The target was a GrpB family protein from Bacteroidota, possibly a single domain of it.

Target sequence: MLIQPYKKSWKDDFTSISSILKEALVGFKISIEHIGSTSIPDLAAKPIIDIDIAYYLPDDFEKIKSGLEKIGYHHNGNQGIPDREVFKRNSTTNKYKVLDSISHHLYVCPAHSEELQKHILFRDHLLKNEAARIQYQIMKFEIAEEANQDRKKYAQLKEVKTRAFINTSIKNEK

The site was a mostly helical surface that mixed hydrophobic, polar and acidic side chains, with loops at its edge. The binder was a helical minibinder of 68 residues.

Starting sequence: NDDDDDDEIEESDFESPEEKEYLEYIAKAFLEMIKNGEFEEIILLLSFMSKKLRKKVFKMMKRILKEQ

Modelled complex:
């Protein structure tokens, strides 16, 4: 099944990746956020660690990009979403085994990014609200079944079917 | 120890209008899963719920069934 029961190891996975990112980007004003469902205890999820790096000084992006490239990422553009830059692993076998063994998505955003703020507010709402967590988990199971466990179809259906729930959750967090 | 007195859900059982909406969604989904024999999903969902939440969902399920 696409959606797996929550694993406590996901917190350790984030910490392991985050430690490497912090070392590589030492000296920049950044924050590194564990977002998405793997950041929420007792929430079933795809086993992929979602990570947002926020930067605060506009001129720091190119330096952060260079720092990430030194540890084996490449910049894959914003893919049509303003203020969200995608970084992906190069297929290298010998540099950072942790980064290559743990499935993760890495995004770099300016701190004012609306997309970043939505990710944080939604995460925080689900961390605080047990009933909302359970409803979201049910929604994801229903979507995965409708997608016949196809990863791409699941992502497409999820984007549409959870939009109102996410928007309401963000409002209630404020 | 008469459990029959705890079968009715009241507005005072909710901490917010938002919680009521979540509980209604969860309760309807559980009733549909039961109807379809989807017990593994119910067991997994129950394992993530506090005892307090389980009681609220159960009361909401009973209310929904009475309204049918």

All structures and outcomes described here were computed from models of the interface, and none was measured. Each step edited the parent, meaning the best design up to that point.

## Step 1: Position 45

Leu45 to Ile, in binder helix 2, was predicted to strengthen binding and was carried forward. Leucine had rested against target Gln137, Ile138 and Phe141, while isoleucine kept only the hydrophobic pair. Its branching close to the backbone may have fitted that patch better, though the contacts alone did not explain the gain.

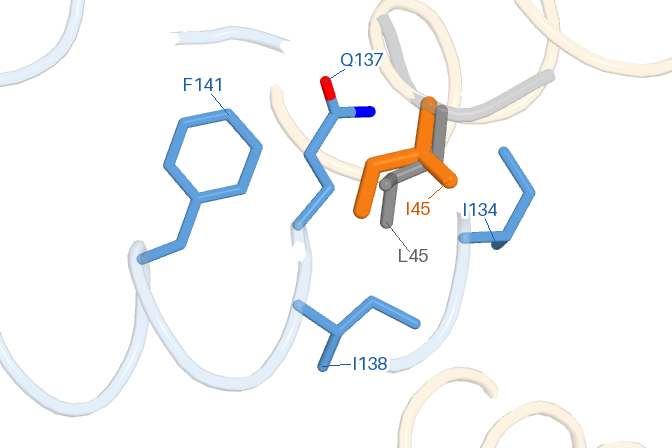
Leu45 to Ile, with the old side chain gray, the new one orange, and target Ile134, Gln137, Ile138 and Phe141 blue. Here and below, any dashes link polar atoms that lie close in one sampled model; the description keeps to bonds found in a majority of the models.

## Step 2: Positions 22, 42, 45 and 58

Tyr22 to Ile, Ile42 to Leu, Ile45 to Leu and Phe58 to Arg left predicted binding about unchanged, and the parent stayed. In binder helix 1, Ile22 gave up tyrosine's hydrogen bond to target His125 and its packing with Asn129 and Phe165, but reached Gln135. Leu45 regained target Gln137, while positions 42 and 58 had no steady contact before or after.

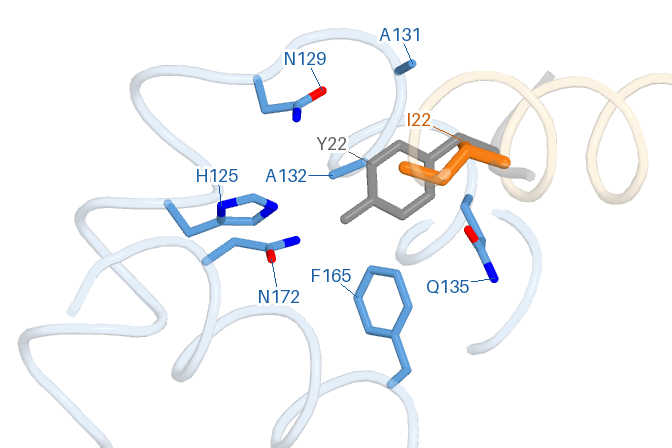
Tyr22 to Ile among target His125, Ala131, Ala132, Gln135 and Phe165.

## Step 3: Positions 22 and 25

With Tyr22 to Asn and Tyr25 to Phe, the design far outperformed the parent in silico and replaced it. Asn22 stayed against target Ala131 and Ala132, trading the ring's longer reach for hydrogen bonds to the Ala132 backbone and Gln135. Binder Glu18 gained hydrogen bonds to target Asn172 and to His125, the former partner of binder Tyr22.

Phe25 lost the hydroxyl's bond to target Glu142 but still covered Gln135, Ile138 and Met139. The new polar network plausibly outweighed that loss, although this step did not separate the edits.

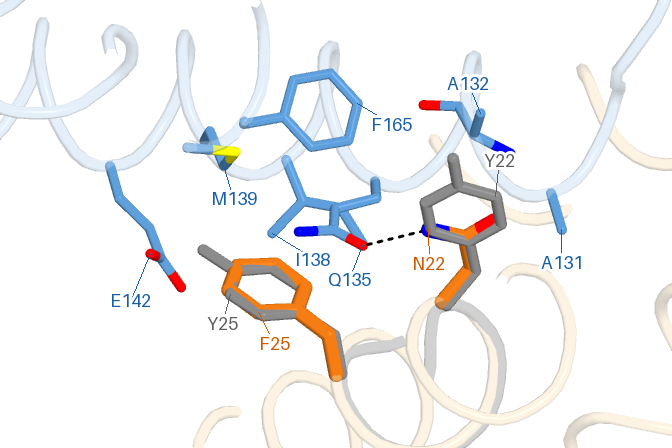
Tyr22 to Asn and Tyr25 to Phe beside target Ala132, Gln135, Ile138, Met139 and Glu142.

## Step 4: Positions 49 and 50

Met49 to Ile and Ser50 to His, in the loop after binder helix 2, were computed to be unfavorable and were dropped. Ile49 still touched target Ile134. His50 kept the backbone hydrogen bond to target Glu130, but serine's side-chain bond gave way to simple packing, and binder Leu53 lost target Ile134. A small hydroxyl may have suited the carboxylate better than a bulky ring.

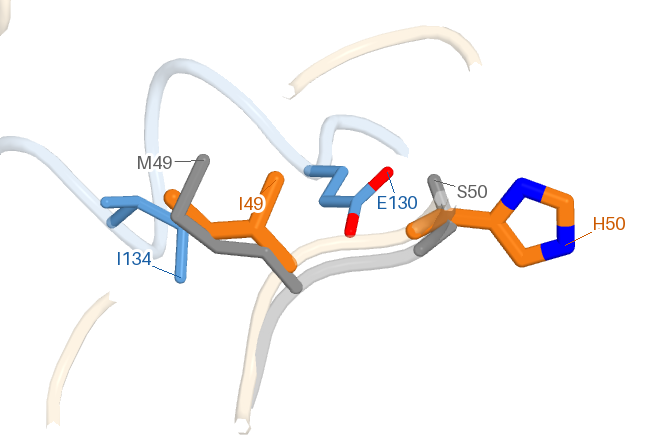
Ser50 to His and Met49 to Ile with target Glu130 and Ile134.

## Step 5: Positions 22, 25, 44 and 53

Asn22 to Ser, Phe25 to Tyr, Leu44 to Lys and Leu53 to Tyr sharply reduced predicted binding, so the parent stood. Ser22 still bonded to target Gln135 but not to the Ala132 backbone. Lys44 lost leucine's contact with target Phe141, and Tyr53, in binder helix 3, lost target Ile134. Tyr25 restored the bond to target Glu142, apparently too little to offset the scattered losses.

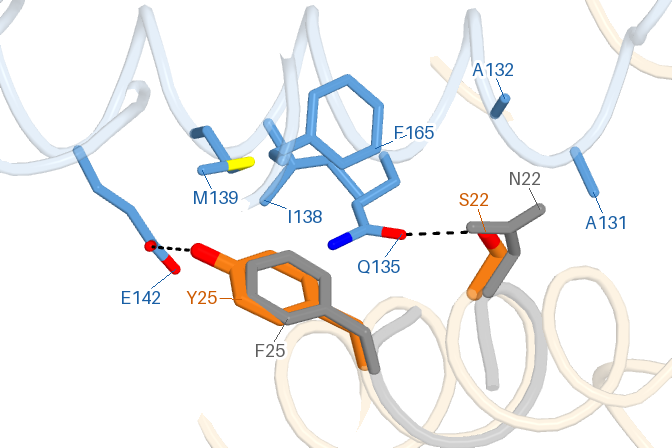
Phe25 to Tyr and Asn22 to Ser near target Ala132, Gln135, Ile138 and Glu142.

## Step 6: Positions 25, 26, 41 and 49

Phe25 to Tyr, Ile26 to Glu, Glu41 to Asp and Met49 to Gly were computed to be strongly unfavorable and were discarded. The binder could not be placed reliably, so the new contacts were unknown. Ile26 had nestled among target Ala131, Ile134, Gln135 and Ile138, where burying a charge would probably be costly. Gly49 also lacked the side chain that had met target Ile134.

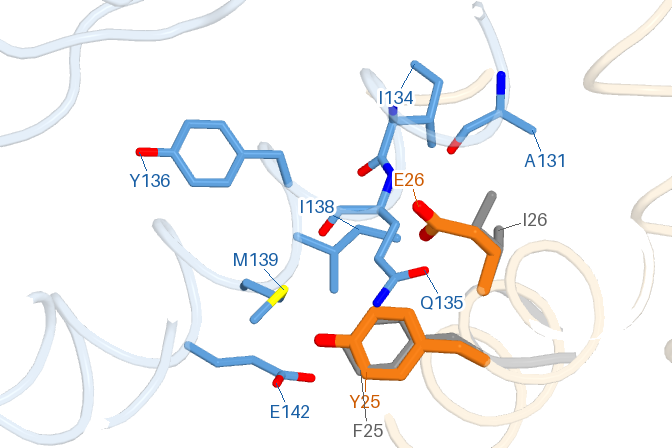
Ile26 to Glu and Phe25 to Tyr, laid onto the parent's pose, with target Ala131, Ile134, Gln135 and Ile138.

## Step 7: Position 44

Leu44 to Tyr made little difference to predicted binding and was not adopted. The ring kept target Phe141 and extended to Pro5, but binder Phe48 lost target Gln137. The gain and the loss may have cancelled.

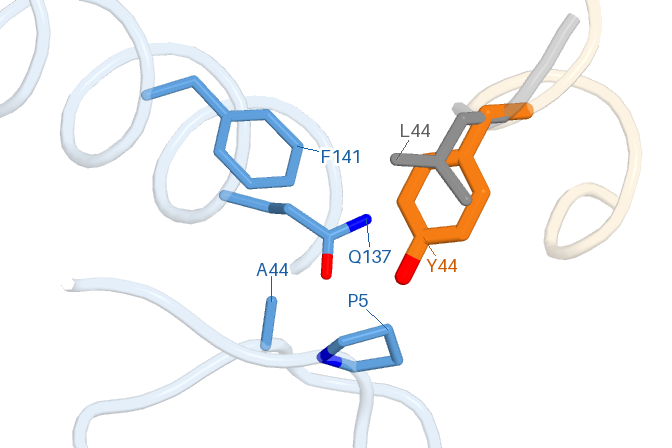
Leu44 to Tyr with target Pro5, Ala44, Gln137 and Phe141.

## Step 8: Positions 18 and 22

Glu18 to Asp and Asn22 to Tyr were predicted to weaken binding greatly, and neither was kept. Tyr22 recovered its old contacts, including the bond to target His125, at the cost of the bonds to Gln135 and the Ala132 backbone. The shorter Asp18 bonded only to target Asn172. Since Phe25 remained, the result suggested that the Glu18 and Asn22 pairing mattered in its own right.

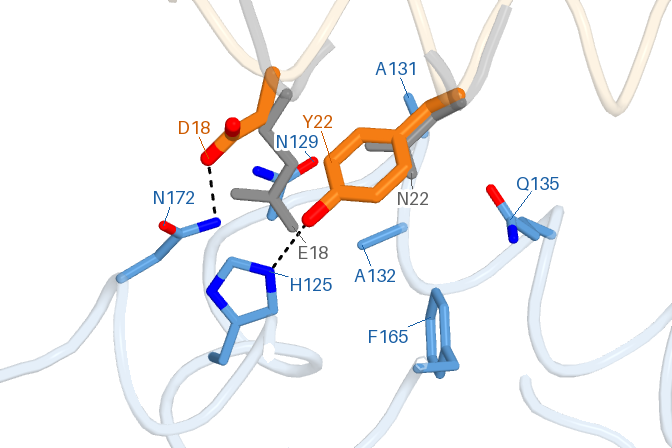
Asn22 to Tyr and Glu18 to Asp among target His125, Ala132, Gln135, Phe165 and Asn172.

## Step 9: Positions 18 and 49

The variant with Glu18 to Ser and Met49 to Arg underperformed in silico and was set aside. Ser18 held target Asn172 but lost His125. Arg49 kept target Ile134 and bonded to the Asp42 backbone, yet brought its positive charge near target Arg133. Binder Asn22 also lost its bond to the target's backbone. Repulsion and a thinner polar network could both have contributed.

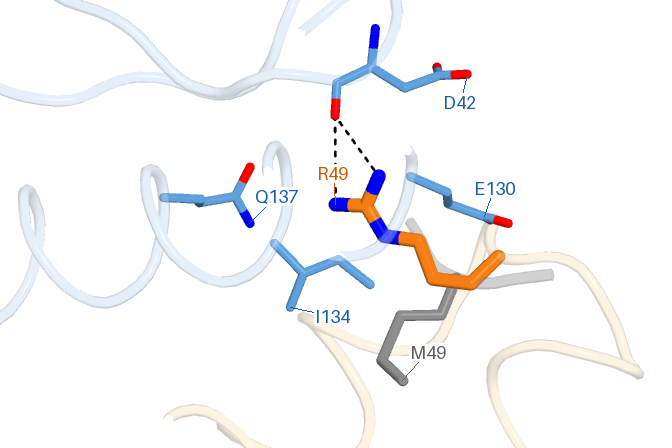
Met49 to Arg near target Asp42, Glu130, Ile134 and Gln137.

## Step 10: Positions 32, 38, 44 and 48

Glu32 to Arg, Glu38 to Lys, Leu44 to Tyr and Phe48 to Lys improved predicted binding, giving a new parent. Arg32, at a previously unengaged helix 1 position, formed a salt bridge with target Glu142. In the following loop, Lys38 turned a like-charge approach to target Glu145 into another salt bridge. Lys48 gave up target Gln137 but paired with Asp42, which phenylalanine had only leaned against.

Tyr44 touched target Pro5, Ala44 and Phe141, and binder Met33 and Glu41 gained packing on target Ile138 and Phe141, respectively. Because Tyr44 alone had been neutral, matching the target's acidic residues with positive charges was the likelier explanation, though no single bridge was isolated.

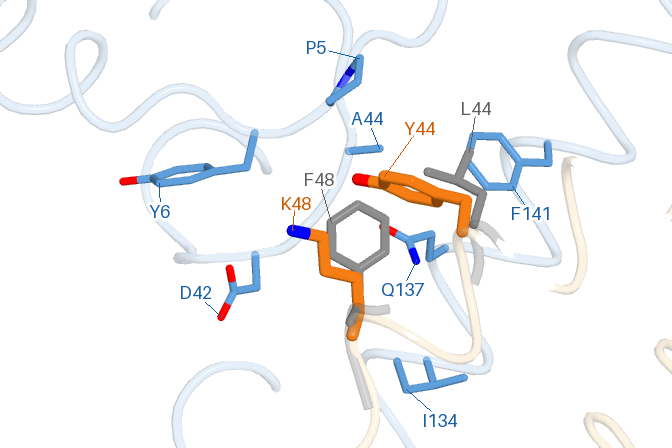
Phe48 to Lys and Leu44 to Tyr with target Pro5, Asp42, Ala44, Gln137 and Phe141.

## Step 11: Positions 22 and 30

Asn22 to Ile and Phe30 to Leu were predicted to weaken binding and were not retained. Ile22 lay against target Ala131, Ala132 and Gln135 but could not make the amide's hydrogen bonds, and binder Glu18 lost its bond to target His125. Leu30 gave up a marginal contact with target Ile138. New bonds from binder Tyr44 to the backbone of target Tyr6 and Asp42 apparently did not compensate.

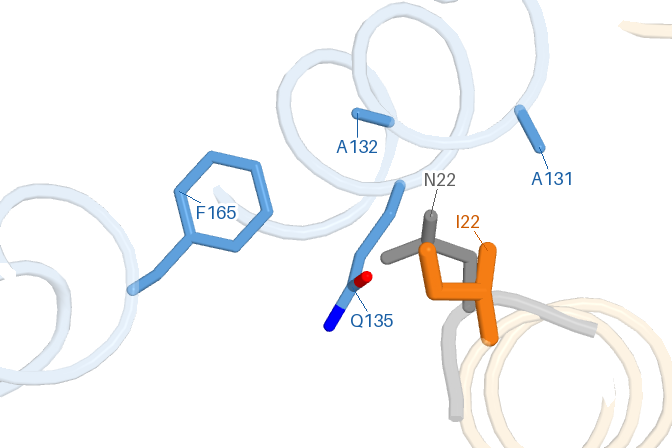
Asn22 to Ile beside target Ala131, Ala132, Gln135 and Phe165.

## Step 12: Positions 22, 45, 48 and 53

After Asn22 to Trp, Ile45 to Trp, Lys48 to Leu and Leu53 to Phe, predicted binding was greatly reduced, and the parent remained. The rings spread further, with Trp22 reaching target His125 and Phe165, Trp45 target Gln137, and Phe53 target Ile134. However, the hydrogen bonds from binder positions 18 and 22 vanished, as did the salt bridge to target Asp42. Added bulk seemed a poor substitute for those pairings.

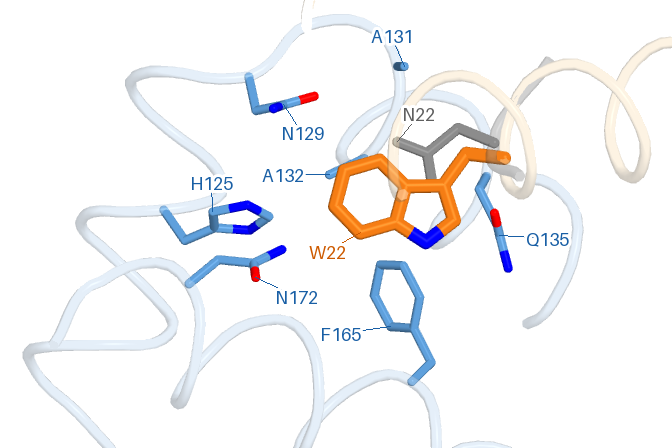
Asn22 to Trp among target His125, Ala131, Ala132, Gln135 and Phe165.

## Step 13: Position 25

Phe25 to Ile was computed to be unfavorable, so phenylalanine stayed. The ring had spanned target Gln135, Ile138 and Met139, whereas isoleucine only grazed Gln135. Binder Glu18 also lost its bond to target His125. This single edit suggested that the position needed the reach and flat face of a ring.

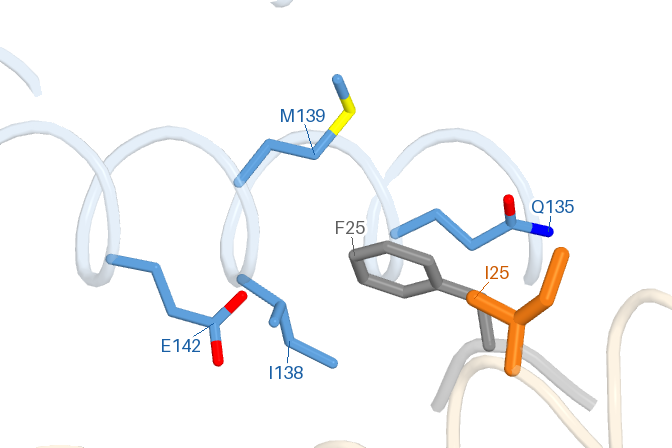
Phe25 to Ile with target Gln135, Ile138, Met139 and Glu142.

## Step 14: Positions 25, 26, 32 and 44

Phe25 to Pro, Ile26 to Tyr, Arg32 to Asn and Tyr44 to Gln together underperformed by a wide margin in silico and were discarded. No dependable binding arrangement emerged, leaving the cause uncertain. Proline could have distorted helix 1, tyrosine could have crowded the space that Ile26 filled, and Asn32 had no charge to pair with target Glu142.

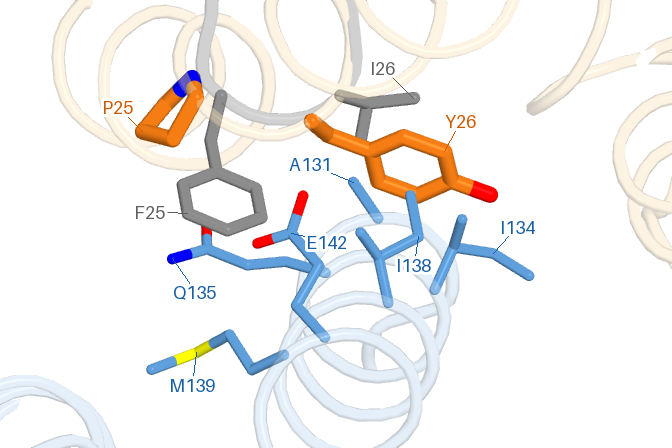
Ile26 to Tyr and Phe25 to Pro, laid onto the parent's pose, with target Ile134, Gln135, Ile138 and Met139.

## Step 15: Positions 18, 44, 45 and 46

Glu18 to Asp, Tyr44 to Pro, Ile45 to Leu and Leu46 to Ile were predicted to weaken binding severely and were dropped. The binder sat differently, with Asp18 leaving target His125 and Asn172 for Pro5, and Leu45 leaving target Ile138 and Phe141 for Ile134 and Gln135. Pro44 lost all of tyrosine's contacts, and position 46 still had no steady ones. Proline may have disturbed helix 2, but it was not tested alone.

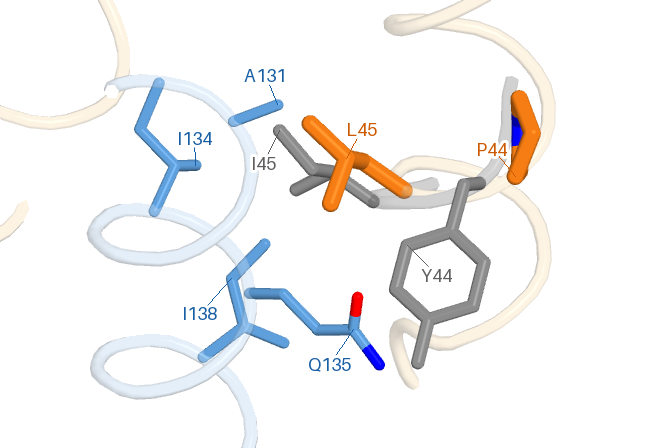
Ile45 to Leu and Tyr44 to Pro, with the parent laid onto the new pose, near target Ala131, Ile134, Gln135 and Ile138.

## Step 16: Positions 22, 45, 50 and 53

Asn22 to Lys, Ile45 to Tyr, Ser50 to Asn and Leu53 to Phe were computed to be highly unfavorable, and the parent was kept. Lys22 still touched target Ala131 and Ala132 but made no hydrogen bonds, and binder Glu18 lost target His125 and Asn172. Asn50 preserved the bonds to target Glu130, while Tyr45 and Phe53 added target Gln137 and Ile134, respectively. The broken polar network was again a plausible cause.

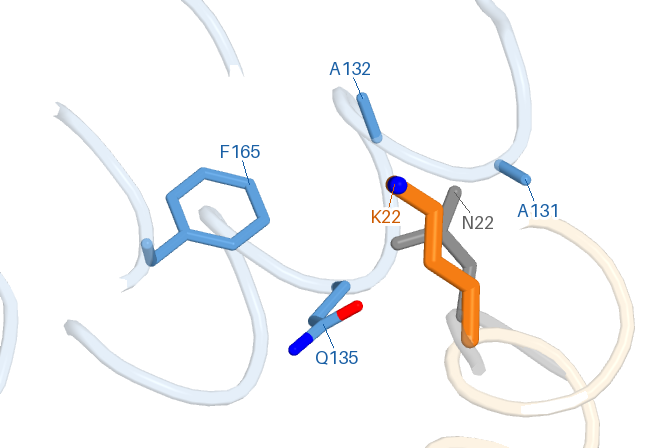
Asn22 to Lys beside target Ala131, Ala132, Gln135 and Phe165.

## The resulting design

The best design came from step 10 and also carried the edits of steps 1 and 3. It far outperformed the starting design in silico, and its interface was predicted with confidence.

Final sequence: NDDDDDDEIEESDFESPEEKENLEFIAKAFLRMIKNGKFEEIIYILSKMSKKLRKKVFKMMKRILKEQ

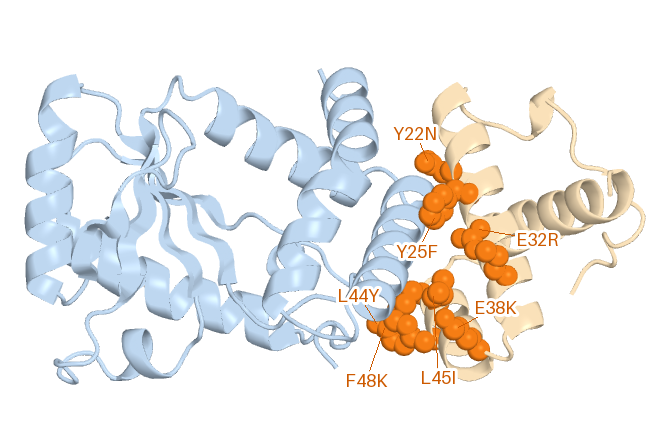
The whole final complex, with the target pale blue, the binder pale orange, and side chains that differ from the start as orange spheres.

The predictions favored a hydrophobic center, with binder Phe25, Ile26 and Ile45 gathered around target Ile138, and binder Tyr44 and Met49 covering target Phe141 and Ile134. Single edits supported an aromatic ring over isoleucine at position 25 and isoleucine over leucine at 45, while 44 accepted leucine or tyrosine.

Around that center, they favored well-matched polar side chains: Asn22 for target Gln135 and the Ala132 backbone, Glu18 for target His125 and Asn172, and Ser50 for target Glu130. Positive charges at binder positions 32, 38 and 48, facing target Glu142, Glu145 and Asp42, were favored as a group.

Mostly on evidence from combined edits, the predictions argued against replacing Asn22, shortening Glu18, placing a charge or a large ring at 26, adding aromatic bulk at 45 and 53, and putting proline in the contacting helices.